# Mutations in a minibinder against ribosome-binding factor A

Target, ribosome-binding factor A from Betaproteobacteria: MAKSTLRAGRLRDYLLREISELVRSKVRDPRVGQITITDVEVSPDGSFARVYFTRLGDDQNKEVLEKILNNAQGFVRSCVAKNLNMRVMPNIAFKYDDSMEHGDRISRLLAAANLKT

Starting binder, 93 residues: QEEESEDESIEVAKRFAKKVYRQARRQFRELREQYGKGRISRTEAKEVLEALLVLLRKLRKRAKNRNDKEQEENVAKLIEEVEKFYEEVVEFQ

Modelled complex:
Amino acid sequence: MAKSTLRAGRLRDYLLREISELVRSKVRDPRVGQITITDVEVSPDGSFARVYFTRLGDDQNKEVLEKILNNAQGFVRSCVAKNLNMRVMPNIAFKYDDSMEHGDRISRLLAAANLKT
Amino acid sequence: QEEESEDESIEVAKRFAKKVYRQARRQFRELREQYGKGRISRTEAKEVLEALLVLLRKLRKRAKNRNDKEQEENVAKLIEEVEKFYEEVVEFQ
Repeated sequence: MAKSTLRAGRLRDYLLREISELVRSKVRDPRVGQITITDVEVSPDGSFARVYFTRLGDDQNKEVLEKILNNAQGFVRSCVAKNLNMRVMPNIAFKYDDSMEHGDRISRLLAAANLKT
Repeated sequence: QEEESEDESIEVAKRFAKKVYRQARRQFRELREQYGKGRISRTEAKEVLEALLVLLRKLRKRAKNRNDKEQEENVAKLIEEVEKFYEEVVEFQ
């Protein structure tokens, strides 16, 4: 019986680092552009991880970005698992992080409402 | 020369969270100013404050999950300020 030496917090940080490097090397596809991993949420039992990402610049077609990244999920899991001493690699799902777009919308609401000239 | 590139991704994620936080803080300050000057209606101010709270609560949860105590505290303080102002805006005399 092998025990994982990684705890949930350390697993989160490891996934963030490893996935960031992988998407940087794999996201040279012109359709996707430059993406940044902004957060990783790991379930309490370590069986699932949600990986949040954003794209610098234009944020149109976020659903396409999600599909492309999730279609590569198996490859990403395989690459990340190589350096882990774990019994089970978590299932991974990519989710677009709309925090900045939410903030930009707020800025536009403020600008439009003001009409200050 | 530093070889600590592995920490760079963590720092980028923290920097993104701080950028979102600073943007929300600026927007709240701007909202208060514009509302106090009568340039933003009560209904519009309410919408902006509700959107800010949604964003900030998400940010606080992420900071907590990341064990980023400093960011968690900073965001919590801003949430308190926004909630107090929200009550002032929605309470009609």

The site spans a target helix carrying Arg12, Leu16 and Arg17, strands carrying Thr38, Asp39 and Thr54, and the C-terminal helix that begins near Ser99. The binder meets it mainly with its first two helices. All structures and binding effects described here come from computation, and none is an experimental result.

Each trial is compared with the parent, the best design so far. Mutations carry forward only when they improve on it.

## Lysine in place of Glu6, valine in place of Ala13

With lysine in place of Glu6 and valine in place of Ala13, predicted affinity holds steady. In the binder's opening loop, Glu6 touches target Arg17, whereas lysine finds no lasting partner. In helix 1, valine keeps alanine's contact with target Thr38 and adds Leu16. Other contacts disappear, including binder Ile10 with target Arg17, so gains and losses may cancel.

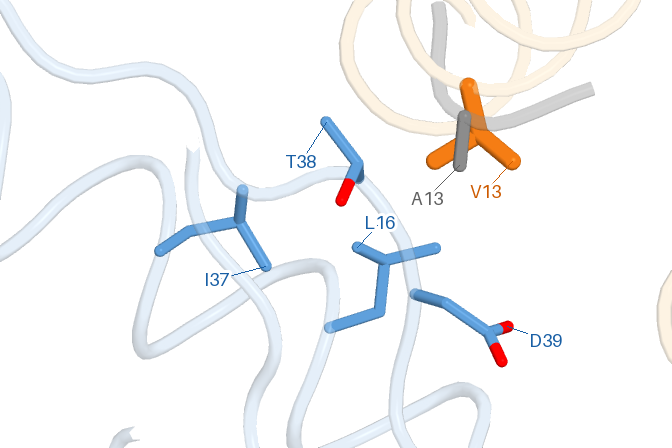
Valine (orange) in place of Ala13 (gray), with target Leu16, Ile37, Thr38 and Asp39 in blue. In every panel, a dashed line is a polar contact in that particular model; the discussion ignores those that don't recur across predictions.

## Lysine in place of Gln23

Predicted affinity rises with lysine in place of Gln23. This helix 1 position still lies against target Gly103 and now forms a salt bridge with Asp104. Giving that acidic side chain a partner probably accounts for the gain. Lys23 joins the parent.

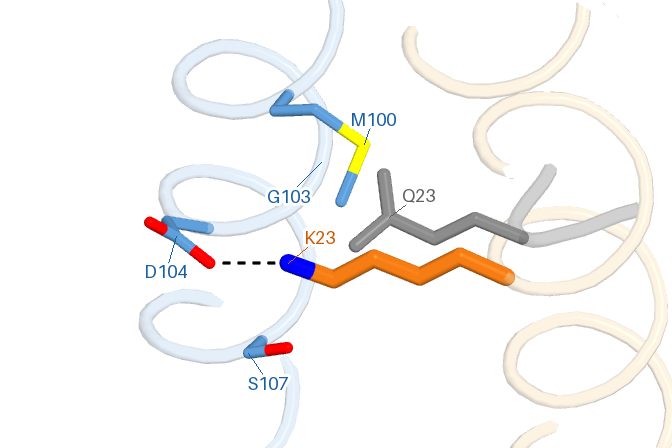
Lysine in place of Gln23, beside target Met100, Gly103, Asp104 and Ser107.

## Asparagine in place of Val54

Asparagine in place of Val54 leaves predicted affinity about the same. The valine, in helix 2, only grazes target His102, and asparagine makes no consistent contact. There seems to be little here to lose.

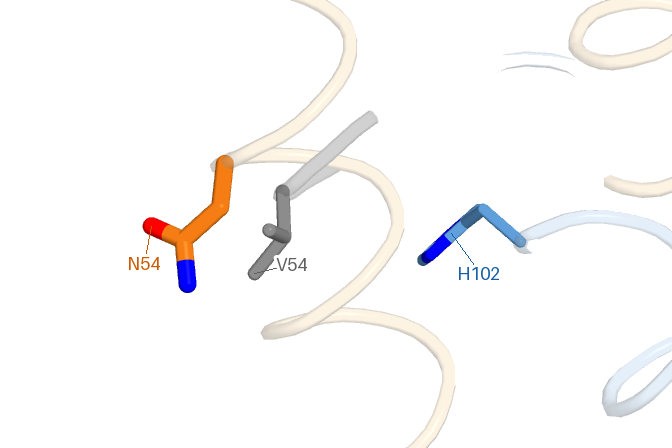
Asparagine in place of Val54, with target His102.

## Threonine in place of Leu55

Predicted affinity hardly moves with threonine in place of Leu55. From helix 2, leucine rests on target Ser99 and His102, while the shorter threonine just brushes His102. These polar neighbours may offer little reward for a large hydrophobic side chain.

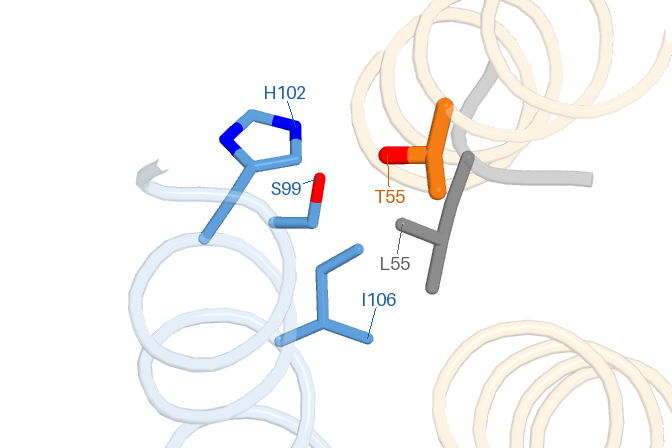
Threonine in place of Leu55, near target Ser99, His102 and Ile106.

## Alanine in place of Leu31

Alanine in place of Leu31 makes no clear difference to predicted affinity. The hydrophobic contact from this helix 1 position to target Leu110 dwindles. Elsewhere, binder Arg62 gains a contact with target Tyr52, which may compensate.

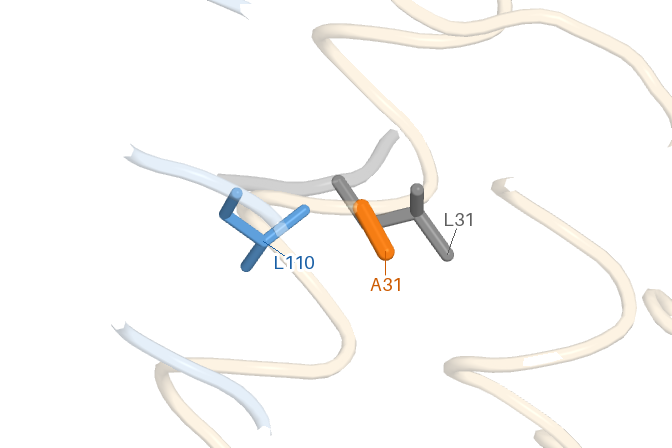
Alanine in place of Leu31, opposite target Leu110.

## Asparagine in place of Leu31, valine in place of Ile40

Predicted affinity falls sharply with asparagine in place of Leu31 and valine in place of Ile40. In the parent, Leu31 meets target Leu110, and Ile40, in the loop between the helices, meets target Ala113. The variant cannot be placed reliably on the target, so its contacts are unknown. Since alanine is tolerated at position 31, lost bulk there is unlikely to be the whole cause. A polar amide beside Leu110, the shorter loop side chain, or both could be responsible.

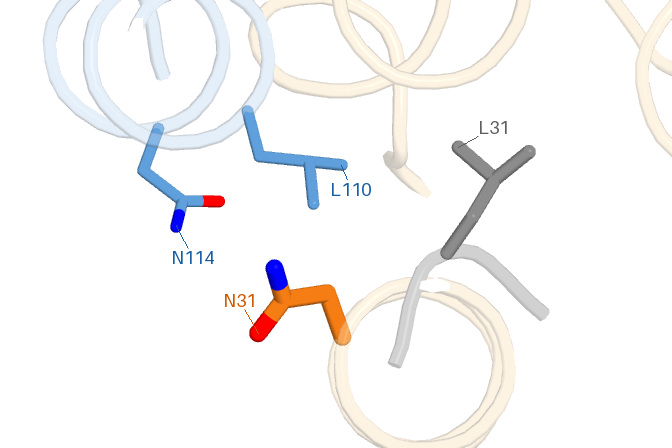
Asparagine in place of Leu31, overlaid on the parent's pose, with target Leu110 and Asn114.

## Tryptophan in place of Ser5

With tryptophan in place of Ser5, predicted affinity stays level. Neither residue makes a stable contact from the binder's opening loop, so the large ring apparently has no target surface to cover.

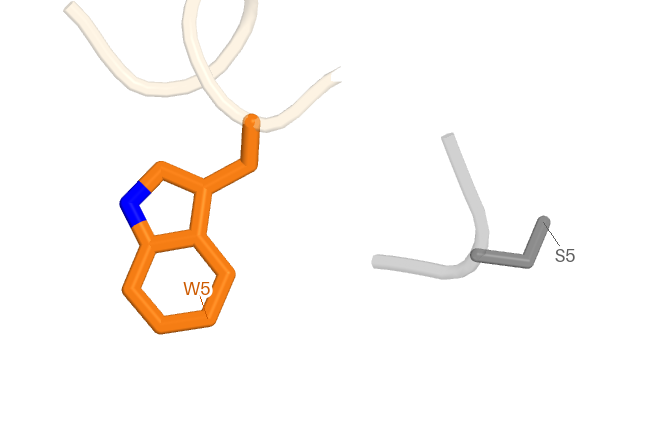
Tryptophan in place of Ser5, with the parent overlaid on the new pose and no target residue close enough to draw.

## Serine in place of Leu55

Serine in place of Leu55 leaves predicted affinity essentially unchanged. Like threonine, it gives up leucine's contact with target Ser99 and only skims His102. Together, these small polar replacements suggest that leucine's bulk is dispensable in this parent.

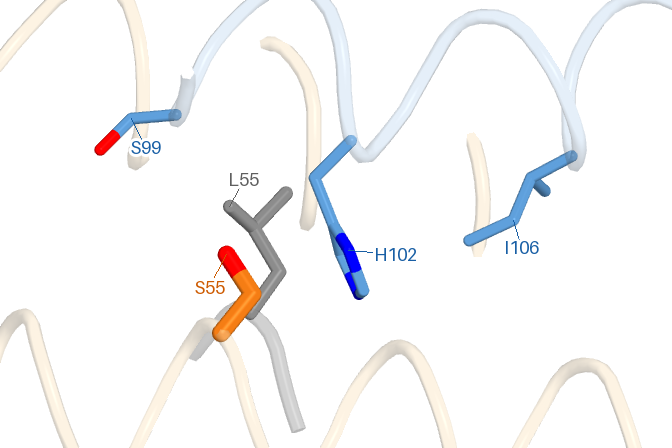
Serine in place of Leu55, near target Ser99, His102 and Ile106.

## Asparagine in place of Gln27

With asparagine in place of Gln27, predicted affinity rises. From helix 1, both amides form hydrogen bonds to target Ser107 and the backbone of Gly103, and both touch Ile106. Asparagine trades packing against Gly103 for packing against Leu110. Meanwhile, binder Val54 settles against target His102 and binder Val48 loses target Leu109. The shorter side chain may seat the helices better while preserving the hydrogen bonds, though the contacts do not establish this. Asn27 is kept.

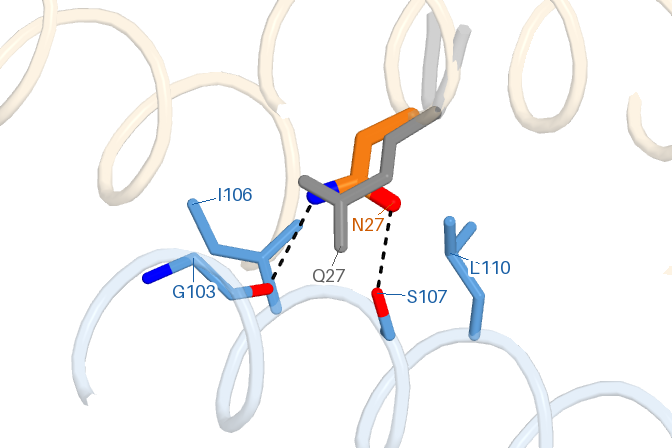
Asparagine in place of Gln27, among target Gly103, Ile106, Ser107 and Leu110.

## Aspartate in place of Glu44, glutamine in place of Arg66

Predicted affinity rises when helix 2 carries aspartate in place of Glu44 and glutamine in place of Arg66. Glu44 scarcely reaches target Ala113 and Lys116, whereas aspartate contacts both and forms a salt bridge with Lys116. Gln66 retains arginine's hydrogen bond to the backbone of target Thr38. It gives up a salt bridge with target Asp39 but also removes a positive charge close to target Arg12.

Elsewhere, binder Ile40, Val48 and Leu55 gain contacts with target Asn114, Leu109 and Ile106, respectively. Binder Phe16 loses target Ser99, and binder Lys58 loses its salt bridge with target Asp98. Better packing and reduced repulsion are both plausible causes, and the trial cannot separate the mutations. Both carry forward.

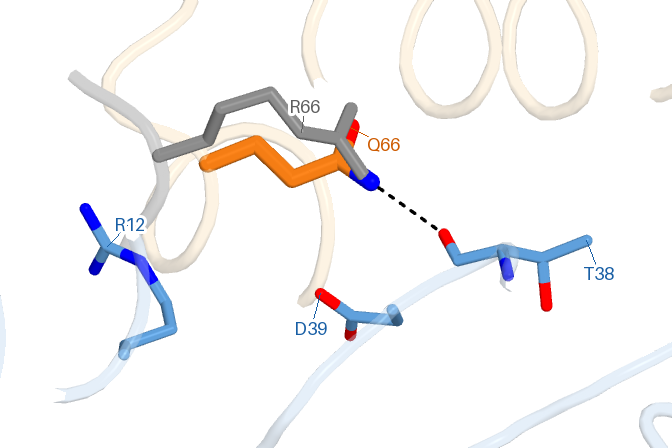
Glutamine in place of Arg66, with target Arg12, Thr38 and Asp39.

## Leucine in place of Phe16, methionine in place of Val48

With leucine in place of Phe16 and methionine in place of Val48, predicted affinity falls steeply. The Phe16 ring, in helix 1, lies across target Thr38, Thr54, Asp97 and Met100, while leucine makes only glancing contact with Thr36, Thr38 and Leu56. In helix 2, methionine preserves valine's contacts with target Leu109 and Leu110.

Binder Lys23 and Ile40 also lose packing, although binder Lys61 gains a salt bridge with target Glu41. The contacts suggest that the missing ring is costly, but the longer methionine could also disturb the fit, and neither mutation is tested alone.

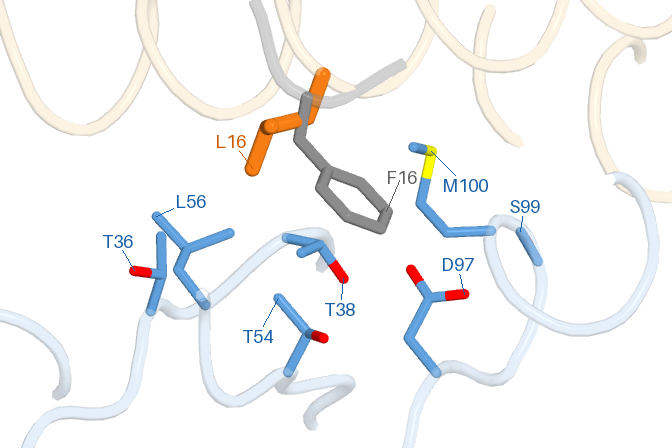
Leucine in place of Phe16, with target residues including Thr38, Thr54, Asp97 and Met100.

## Histidine in place of Lys23

Histidine in place of Lys23 keeps predicted affinity near the parent's. Both touch target Met100 and Gly103. Histidine replaces the salt bridge with hydrogen bonds to target Asp104 and the backbone of Gly103 and Asp104, and a backbone hydrogen bond appears between binder Arg39 and target Thr117. A polar link to Asp104 may therefore suffice without a full charge.

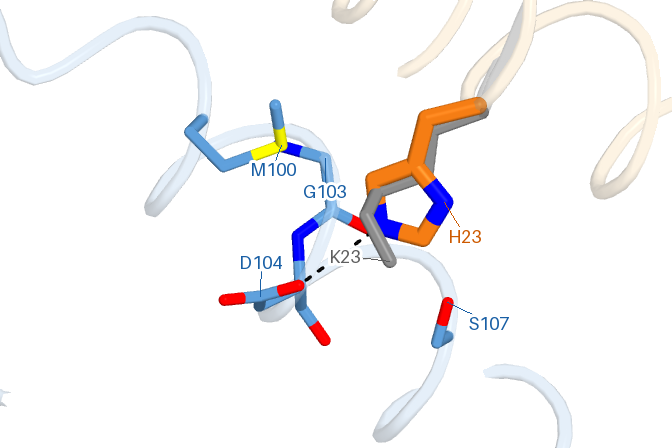
Histidine in place of Lys23, beside target Met100, Gly103, Asp104 and Ser107.

## Glycine in place of Ser9

Predicted affinity is little changed by glycine in place of Ser9. Early in helix 1, serine lightly touches target Leu16, Arg17 and Ser20, and glycine remains just within reach of Leu16 and Ser20. Binder Gln66 adds a hydrogen bond to target Asp39, with no evident net benefit.

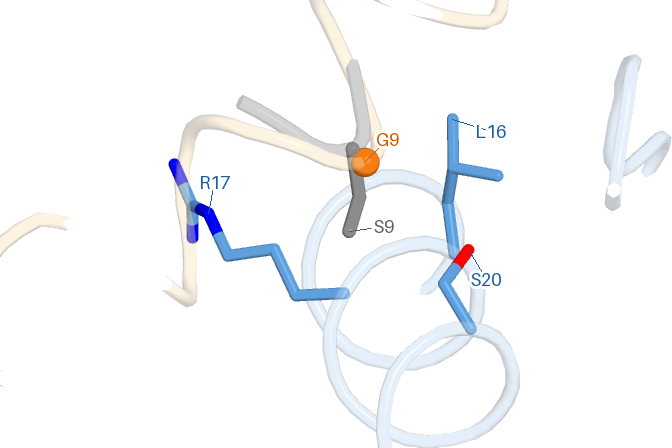
Glycine in place of Ser9, near target Leu16, Arg17 and Ser20.

## Leucine in place of Ala13

Predicted affinity falls with leucine in place of Ala13. Leucine keeps the contact with target Thr38 and extends to Leu16 and Asp39, and binder Ser9 and Gln66 gain contacts too. However, binder Ile10 loses target Asp13 and Arg17. Ile10 also loses Arg17 in the earlier variant containing Val13, so added bulk here may lever this end of helix 1 out of position.

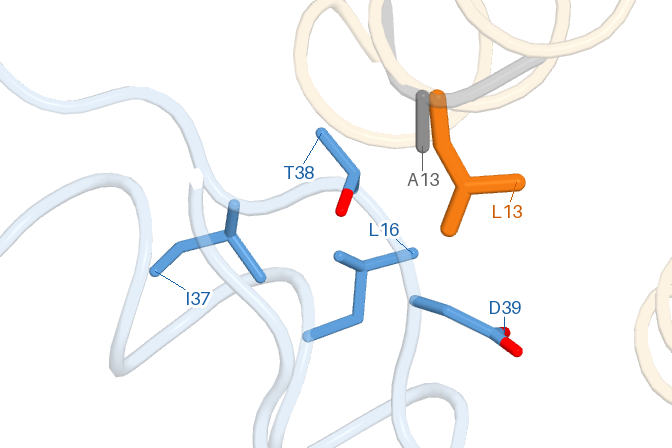
Leucine in place of Ala13, with target Leu16, Ile37, Thr38 and Asp39.

## Alanine in place of Asp44

Alanine in place of Asp44 leaves predicted affinity roughly where it is. The salt bridge to target Lys116 disappears and contact with Ala113 weakens, while binder Gln34 gains a hydrogen bond to target Asn114. The bridge thus seems dispensable, hinting that Gln66 may matter more in the earlier paired gain.

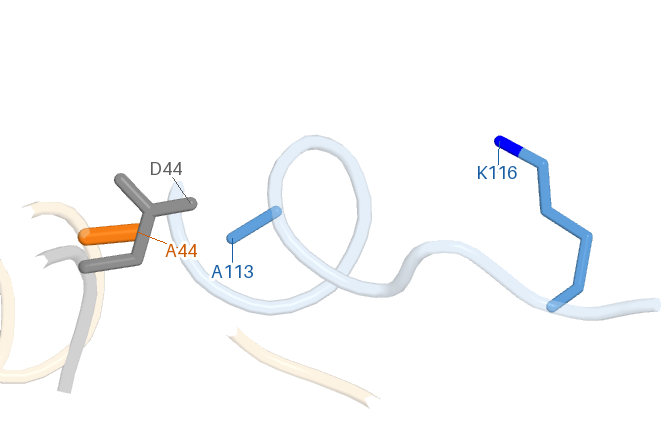
Alanine in place of Asp44, opposite target Ala113 and Lys116.

## Asparagine in place of Glu30

Predicted affinity stays much the same with asparagine in place of Glu30. In helix 1, glutamate only brushes target Leu110 and Asn114, and asparagine only Leu110, which suggests a peripheral position. A new backbone hydrogen bond between binder Arg39 and target Thr117 brings no clear advantage.

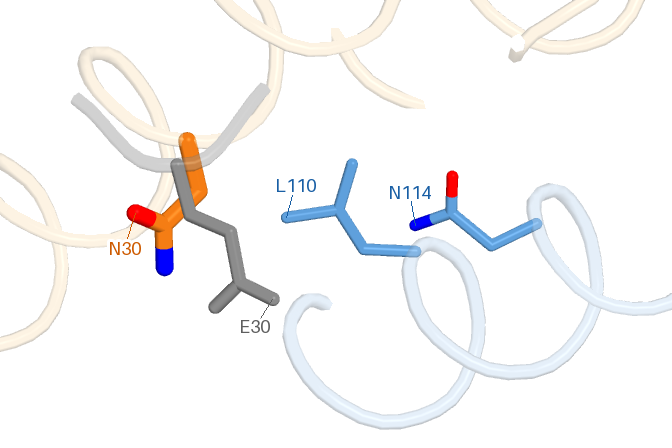
Asparagine in place of Glu30, near target Leu110 and Asn114.

## The resulting design and the target's preferences

The best design has lysine in place of Gln23, asparagine in place of Gln27, aspartate in place of Glu44 and glutamine in place of Arg66. Its predicted affinity is far above that of the starting binder, and its interface is modelled with confidence.

Final binder: QEEESEDESIEVAKRFAKKVYRKARRNFRELREQYGKGRISRTDAKEVLEALLVLLRKLRKRAKNQNDKEQEENVAKLIEEVEKFYEEVVEFQ

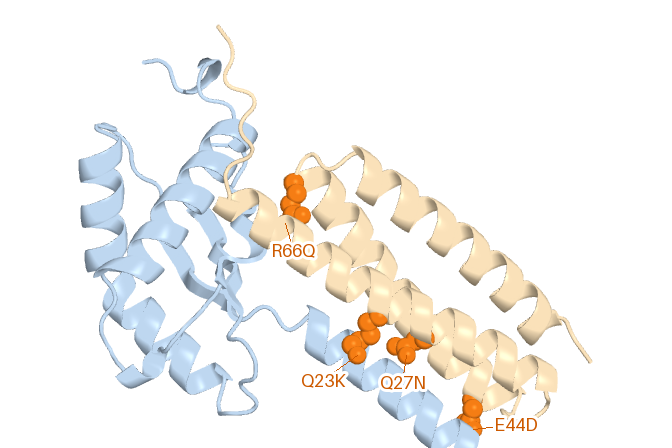
The final complex, with the target pale blue, the binder pale orange and side chains that differ from the start as orange spheres.

The predictions favor a binder that follows the target's C-terminal helix while also covering the strands. Along that helix, they favor lysine or histidine at binder position 23 to engage target Asp104, and a short amide at 27 for target Gly103 and Ser107. Nonpolar binder residues at 31, 40, 48, 51 and 52 cover target Ile106, Leu109, Leu110 and Ala113.

Over the strands, the favored design keeps an aromatic ring at binder position 16, a small residue at 13, and Arg62 paired with target Asp39 and Asp97. A neutral hydrogen-bonding residue at 66 is favored in combination with aspartate or alanine at 44. Binder positions 5, 9, 30, 54 and 55 tolerate the replacements tried.

The predictions argue against leucine at 13, asparagine at 31 together with valine at 40, and leucine at 16 together with methionine at 48.